Designing a nanobody against an archaeal ABM domain protein

Our target was an ABM domain-containing protein from a Candidatus Bathyarchaeota archaeon, and our binder was a nanobody of 120 residues. Every structure and outcome here was predicted by computer, and none came from a binding assay.

The target sequence: MFIVVYHYKVPPEKAREYVLLERRAMEICLEHGCLGIELYRDAEDPSHWMEIERFRDEEHYLKVREAVEGDERMKRLYEEFANLIDVERCEAEKRIYLRML

The starting nanobody: QVQLQESGGGSVQAGGSLRLSCVASGSTGIILFMDWYRQAPGKQRELVAGIDSQDYTYYGDFVKGRFTISRDNAKNTVYLQMDSLKPEDTAVYYCAALVLDEDFDVHDYWGHGTQVTVSS

This is the structural model for those sequences.
Amino acid sequence: MFIVVYHYKVPPEKAREYVLLERRAMEICLEHGCLGIELYRDAEDPSHWMEIERFRDEEHYLKVREAVEGDERMKRLYEEFANLIDVERCEAEKRIYLRML
Amino acid sequence: QVQLQESGGGSVQAGGSLRLSCVASGSTGIILFMDWYRQAPGKQRELVAGIDSQDYTYYGDFVKGRFTISRDNAKNTVYLQMDSLKPEDTAVYYCAALVLDEDFDVHDYWGHGTQVTVSS
């Protein structure tokens, strides 16, 4: 099991619209073989988010990422995300974890 | 399977006040957001106010401090206190809720709306 964890910021006033856009993006990623996606918000800071994406291994992750990047539906969603949140201010951080138990 | 019931709409003269209520029932999930939207004839629906599961509140720009959203202790009823009403506030006001269900799916629910009419 190979997981990619993102931490980023979304303005709290945009959170509702963000959840709906993310759900549409999640459906596309799952169609391309992502094993699961979970979305969390920090319990104390409503601007801080964590996203977890699950894959079998690195090769699987890279294959799904390439397929998603080429999907026209996803290209349109990226435009909607860009109109909703400022990409430069979201301060996205990425870490990769391997399952040990 | 969430039902939203709005109440408190009606007619009032400019400068007056109204208090809208929205009760959510039938929920077996977590209400992530409860919001008020409005739509005047010939206009697009617009956000009035909202409150999230962490009690963060937000307002549409046109509100300018005239309206206040609040929620009861059970977190299934929201109120919209509307003060200093103007004829431009005449619209149908809708309650909406975004709910995370037991299977971690997100569902968007809308009430039927309540009419607010502000006469000059």

Residues are numbered sequentially along each chain, without any antibody numbering scheme. The site had two parts. A helical stretch of the target displayed Pro12, Glu13, Ala15, Arg16, Val19, Leu20 and Arg23, mixing charged side chains with greasy ones. Nearby lay Arg41, on a strand, and a loop carrying Ala43, Glu44 and Pro46.

In the starting model, the nanobody's CDR1 and CDR3 faced the helix. Its Asp35 and Asp108 formed salt bridges with the target's Arg16, and its Asp105 paired with Arg23, while its Phe33, Leu98 and Val106 supplied nonpolar packing. CDR2 stretched from the beginning of the helix to the strand and loop. A script then chose mutations one at a time, and each variant was compared with the current lead, the best design up to that point.

1. With leucine in place of Ala96, in CDR3, the variant ranked far lower than the starting design. The alanine had only grazed the target's Arg16, and with leucine there was no reliable model of the complex. Extra bulk may have disturbed the surroundings of that arginine, but we had no new contacts to check this against.

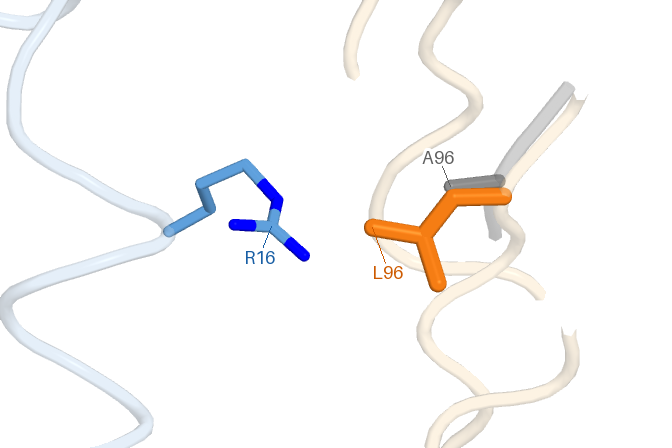
Leucine in place of Ala96 near the target's Arg16, with the old side chain gray, the new one orange and target residues blue, as in all the close-ups. The close-ups each come from a single predicted structure, whose polar contacts are dashed; the discussion ignores those that don't recur across predictions.

2. Arginine in place of Gln54, in CDR2, was predicted to bind more tightly. The glutamine had hydrogen-bonded to the target's Arg41 and to the backbone of Asp42 and Ala43, and had rested on Pro46. Arginine kept only the bond to Ala43 and also packed against that residue, while the nanobody's Leu98 gained contact with the target's Arg16. A positive charge may suit this acidic loop, although no salt bridge appeared. This variant became the current lead, and Arg54 was carried forward.

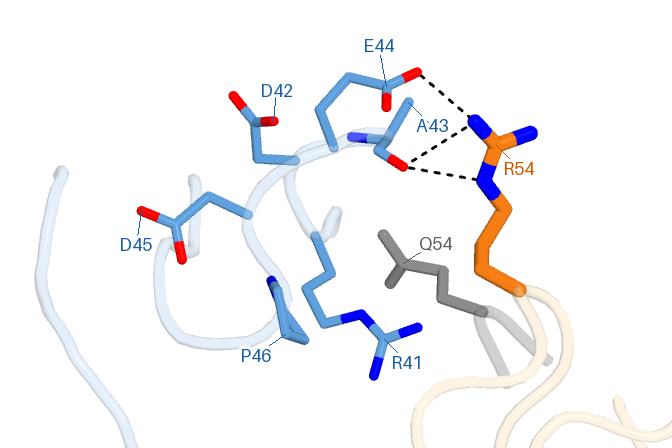
Arginine in place of Gln54, with the target's Arg41, Asp42, Ala43, Glu44, Asp45 and Pro46.

3. Serine in place of Thr28, in CDR1, left the ranking essentially unchanged. Neither side chain made lasting contact with the target. Removing a methyl group away from the interface apparently mattered little, and the current lead kept its threonine.

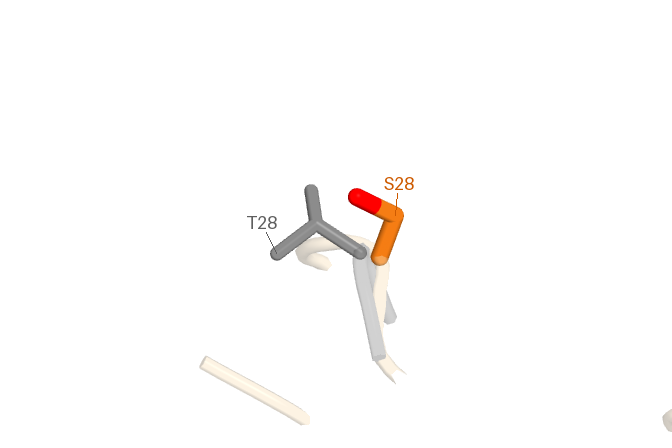
Serine in place of Thr28, with no target residue near enough to be drawn.

4. When tryptophan stood in place of Phe33, in CDR1, the modelled interaction got weaker. Phenylalanine had lain against the target's Ala15 and Arg16. Tryptophan held on to both and reached Val19 and Trp49 as well, so the contacts alone did not explain the drop. Perhaps the larger ring fitted less comfortably; touching more of a target need not improve a design.

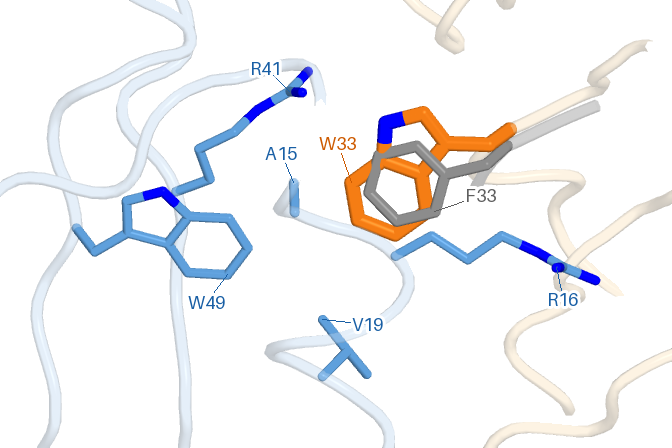
Tryptophan in place of Phe33, with the target's Ala15, Arg16, Val19, Arg41 and Trp49.

5. Aspartate in place of Leu98, in CDR3, was predicted to destabilize the complex severely. The leucine had covered the target's Arg16, Val19 and Leu20, and the variant could not be placed on the target with any confidence. A carboxylate might seem a good partner for the arginine, but the other neighbours here were hydrocarbon. The likely problem was trading a greasy side chain for one that is costly to take out of water.

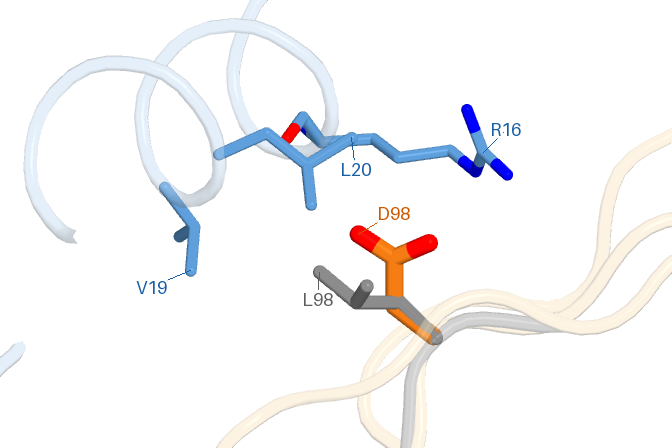
Aspartate in place of Leu98, with the variant laid onto the earlier design's pose beside the target's Arg16, Val19 and Leu20.

6. Next came phenylalanine in place of Asp35, in CDR1, which ranked lower. The salt bridge to the target's Arg16 gave way to simple packing, and the nanobody's Phe33 lost its own contact with that arginine. The binder's Tyr56 also left the target's Pro12 for Glu44, where it packed and hydrogen-bonded to the backbone. Those gains evidently did not make up for losing the charge pair.

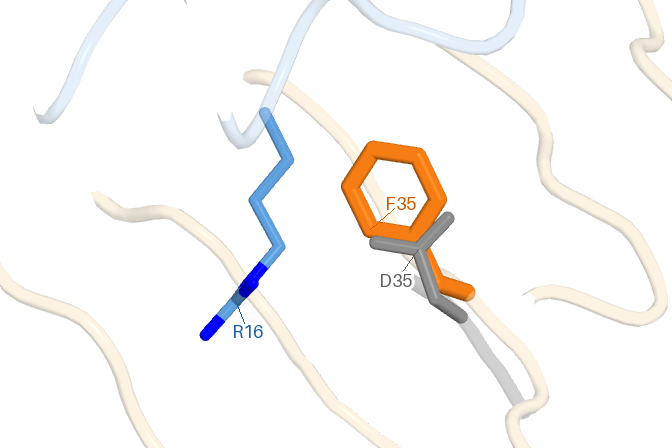
Phenylalanine in place of Asp35, next to the target's Arg16.

7. Lysine in place of Tyr58, in CDR2, was predicted to bind far more weakly. The tyrosine had leaned on the target's Glu13, and with lysine no trustworthy arrangement of the two proteins emerged. On paper, lysine complements glutamate. My reading is that the broad face of the ring offered something a thin, flexible chain could not replace.

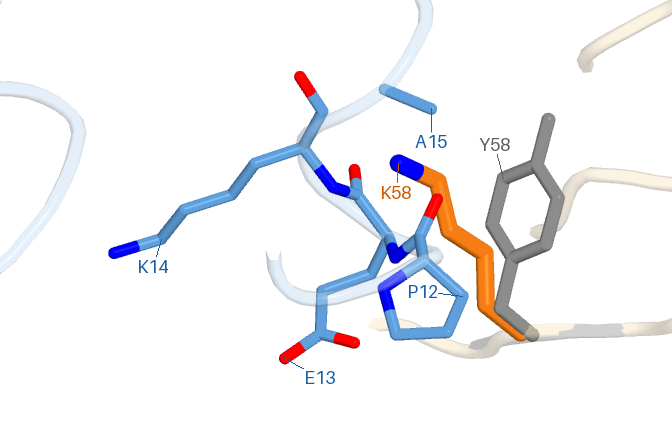
Lysine in place of Tyr58, with the variant laid onto the earlier design's pose beside the target's Pro12, Glu13, Lys14 and Ala15.

8. The modelled interaction got weaker with threonine in place of Asp108, in CDR3. Aspartate had formed a salt bridge with the target's Arg16 and had packed against Leu20, whereas threonine made no persistent contact at all. Although the nanobody still had Asp35, Arg16 seemed to be better served by acidic partners from both CDR1 and CDR3.

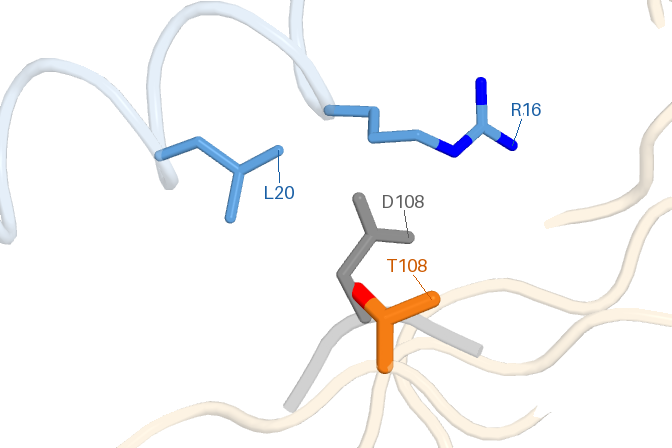
Threonine in place of Asp108, with the target's Arg16 and Leu20.

9. With aspartate in place of Val106, in CDR3, the design ranked far lower. Valine had packed against the target's Val19 and Arg23. The new aspartate made a salt bridge to Arg23, as did the nanobody's Asp108, but its Asp105 lost that partner and its Leu98 came off the target's Leu20. Added packing, by the binder's Phe33 on Val19 and Asp35 on Arg16, did not compensate. The new charge appeared to reshuffle the pairing at the expense of a good nonpolar fit.

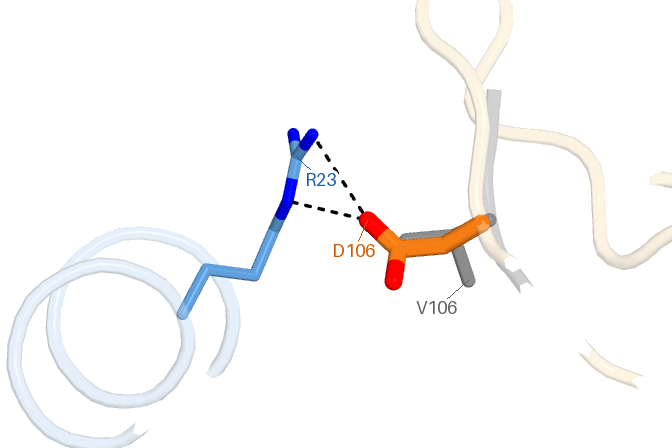
Aspartate in place of Val106 near the target's Arg23, with the old binder laid onto the new pose.

10. Arginine in place of Tyr58 was predicted to destabilize the complex. Like the tyrosine, it packed against the target's Glu13, but it formed no salt bridge there. Farther off, the nanobody's Asp105 lost its bridge to the target's Arg23, and its Val106 exchanged packing on that arginine for a backbone hydrogen bond. As with lysine, a positive charge seemed a poor substitute for the ring.

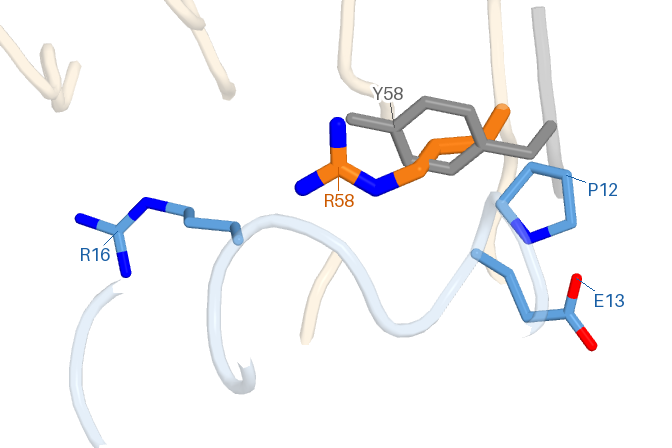
Arginine in place of Tyr58, with the target's Pro12, Glu13 and Arg16.

11. Putting tryptophan in place of Asp52, in CDR2, made the modelled interaction much weaker. The aspartate had sat against the target's Arg41 and formed a salt bridge with it; the variant yielded no dependable binding position. The mutation removed a charge and added considerable bulk at once, so either could have been responsible.

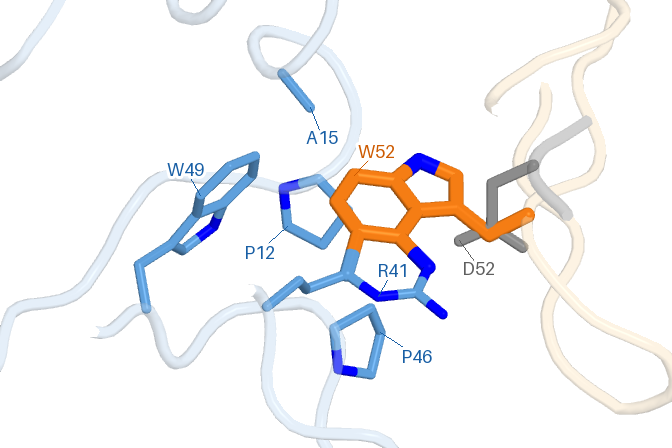
Tryptophan in place of Asp52, with the target's Pro12, Ala15, Arg41, Pro46 and Trp49.

12. Tyrosine in place of Ala96 ranked below the current lead. Where alanine had scarcely reached the target's Arg16, the ring packed against it. However, the nanobody's Asp108 lost its salt bridge to Arg16 and its Asp105 lost the one to Arg23, with only a backbone hydrogen bond from Val106 to Arg23 in return. Together with leucine, this suggested that a small residue here left room for the charge pairs. Size alone did not explain why leucine had fared so much worse.

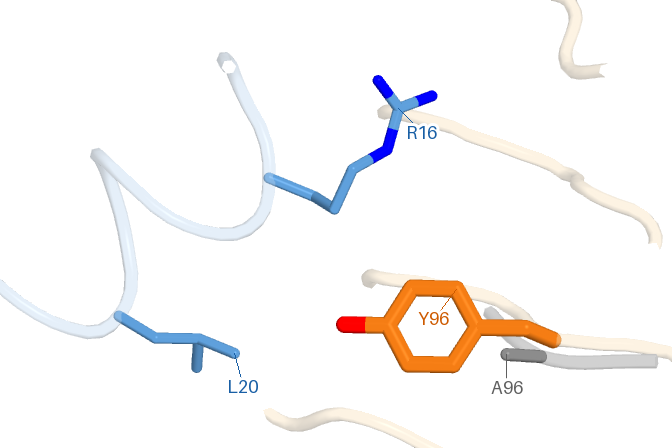
Tyrosine in place of Ala96, with the target's Arg16 and Leu20.

13. With phenylalanine in place of Tyr56, in CDR2, the modelled interaction got stronger. In the current lead, the tyrosine had packed on the target's Pro12 and Pro46. Phenylalanine kept Pro46 and touched Glu44 instead of Pro12, while Leu47, in the nanobody's framework, gained contact with the target's Glu13. Without its hydroxyl, the ring may have settled more easily against the loop. This variant became the current lead, carrying both Arg54 and Phe56.

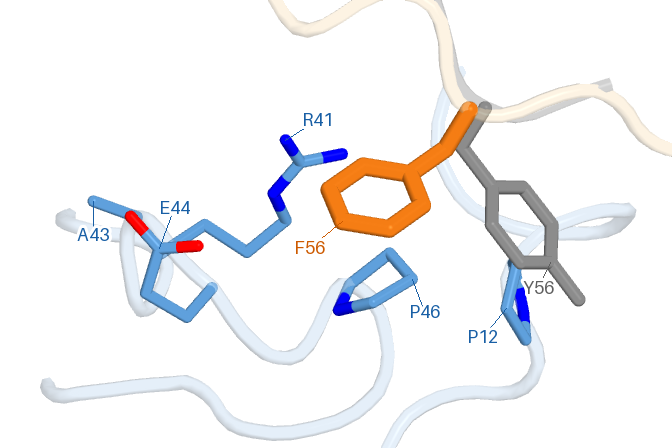
Phenylalanine in place of Tyr56, with the target's Pro12, Arg41, Ala43, Glu44 and Pro46.

14. Leucine in place of Val106 was predicted to bind more weakly. It preserved the packing on the target's Val19 and Arg23 and added a backbone hydrogen bond to Arg23. Yet the nanobody's Asp105 lost its salt bridge to that arginine, and its Asp108 slipped off the target's Leu20. Both replacements for this valine had cost the Asp105 bridge, which suggested that its compact, nonpolar shape helped position its neighbours.

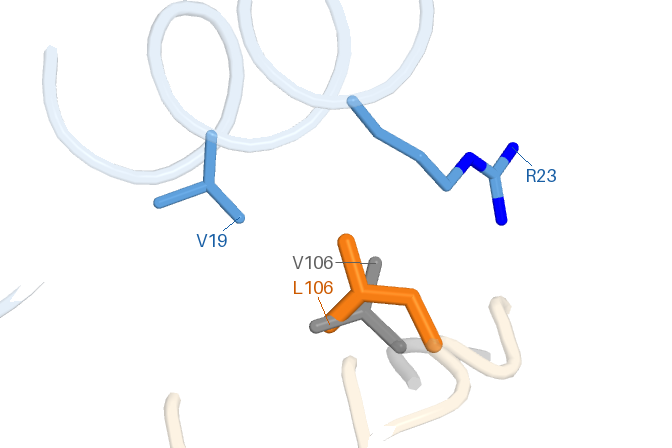
Leucine in place of Val106, with the target's Val19 and Arg23.

15. The ranking hardly moved with isoleucine in place of Ala97, in CDR3. Both side chains merely brushed the target's Arg16, although the nanobody's Leu98 lost its packing on that residue. This position seemed to tolerate bulk better than position 96 but to gain nothing from it, so the alanine stayed.

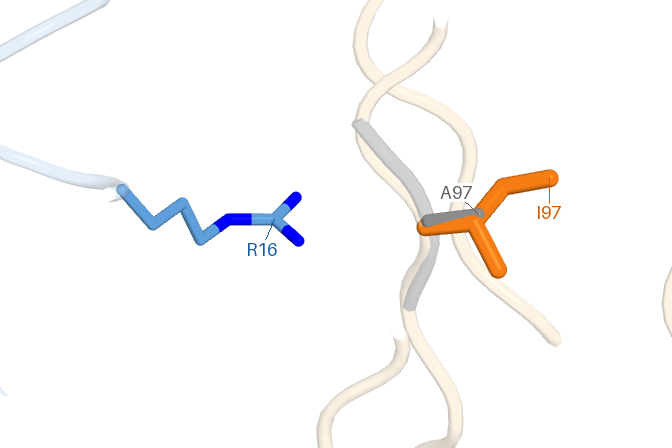
Isoleucine in place of Ala97, near the target's Arg16.

16. For isoleucine in place of Tyr58, the prediction was a less stable complex. In the current lead, tyrosine packed against the target's Pro12 and Glu13, and isoleucine touched the same residues, so the contacts gave no clear reason. Since lysine and arginine had also lost ground, I would infer a preference for tyrosine's flat ring, or possibly its hydroxyl.

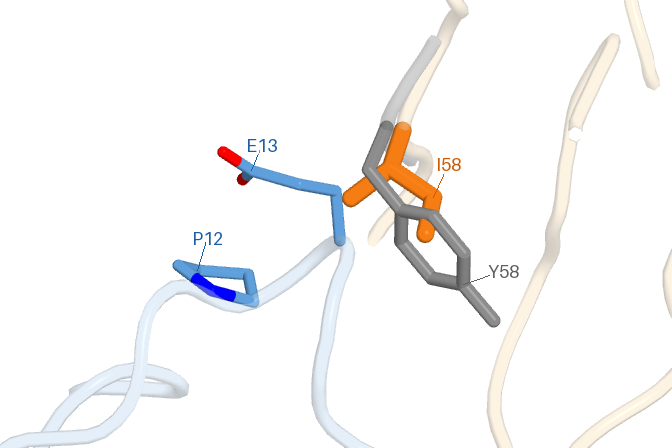
Isoleucine in place of Tyr58, with the target's Pro12 and Glu13.

17. Histidine in place of Leu98 ranked far lower. Leucine's packing across the target's Arg16, Val19 and Leu20 gave way to a complex that could not be modelled convincingly. Histidine is close to leucine in size and usually uncharged, but it is flat and polar. Taken with the aspartate result, this pointed to a need for a hydrophobic side chain on this patch.

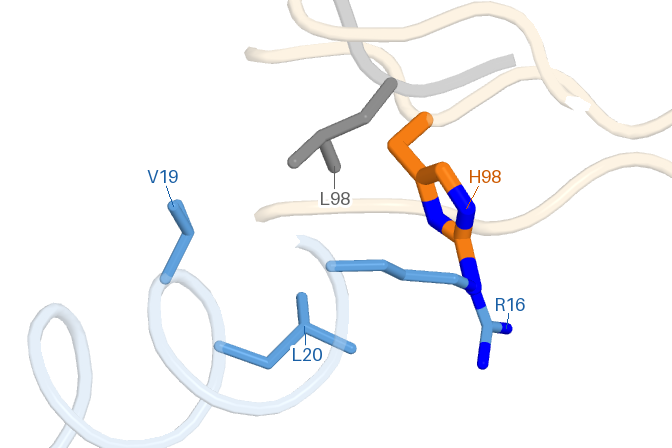
Histidine in place of Leu98, with the variant laid onto the earlier design's pose beside the target's Arg16, Val19 and Leu20.

The best design overall was therefore variant 13, with arginine in place of Gln54 and phenylalanine in place of Tyr56. It ranked higher than the starting nanobody, and its interface was predicted with moderate confidence. In that model the framework also took part, with the binder's Tyr37 and Trp110 against the target's Arg16, and its Leu47 against Glu13.

The final sequence: QVQLQESGGGSVQAGGSLRLSCVASGSTGIILFMDWYRQAPGKQRELVAGIDSRDFTYYGDFVKGRFTISRDNAKNTVYLQMDSLKPEDTAVYYCAALVLDEDFDVHDYWGHGTQVTVSS

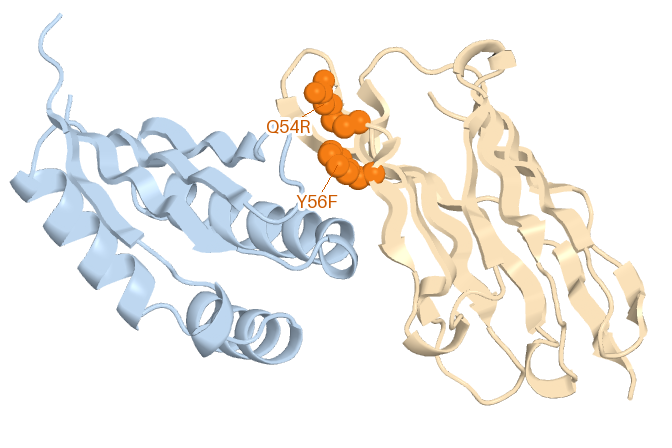
The whole final complex, with the target pale blue, the binder pale orange and the side chains that differ from the start shown as orange spheres.

So what did this target want from a binder? The predictions favored acidic partners for its arginines: the nanobody's Asp35 and Asp108 for Arg16, Asp52 for Arg41, and Asp105 for Arg23. That last aspartate was never mutated, but every variant seen to lose its salt bridge ranked lower. Over the target's Val19 and Leu20, they favored aliphatic side chains, with leucine at binder position 98 and a compact valine at 106. They preferred Phe33 against the target's Ala15 and Arg16, and Tyr58 against Pro12 and Glu13. The only gains came at the target's loop from Ala43 to Pro46, with arginine at binder position 54 and phenylalanine at 56.

The predictions argued against polar or charged residues on the greasy patch, extra bulk at binder positions 33, 96 and 106, and giving up an established salt bridge or the ring at 58 in exchange for some new contact.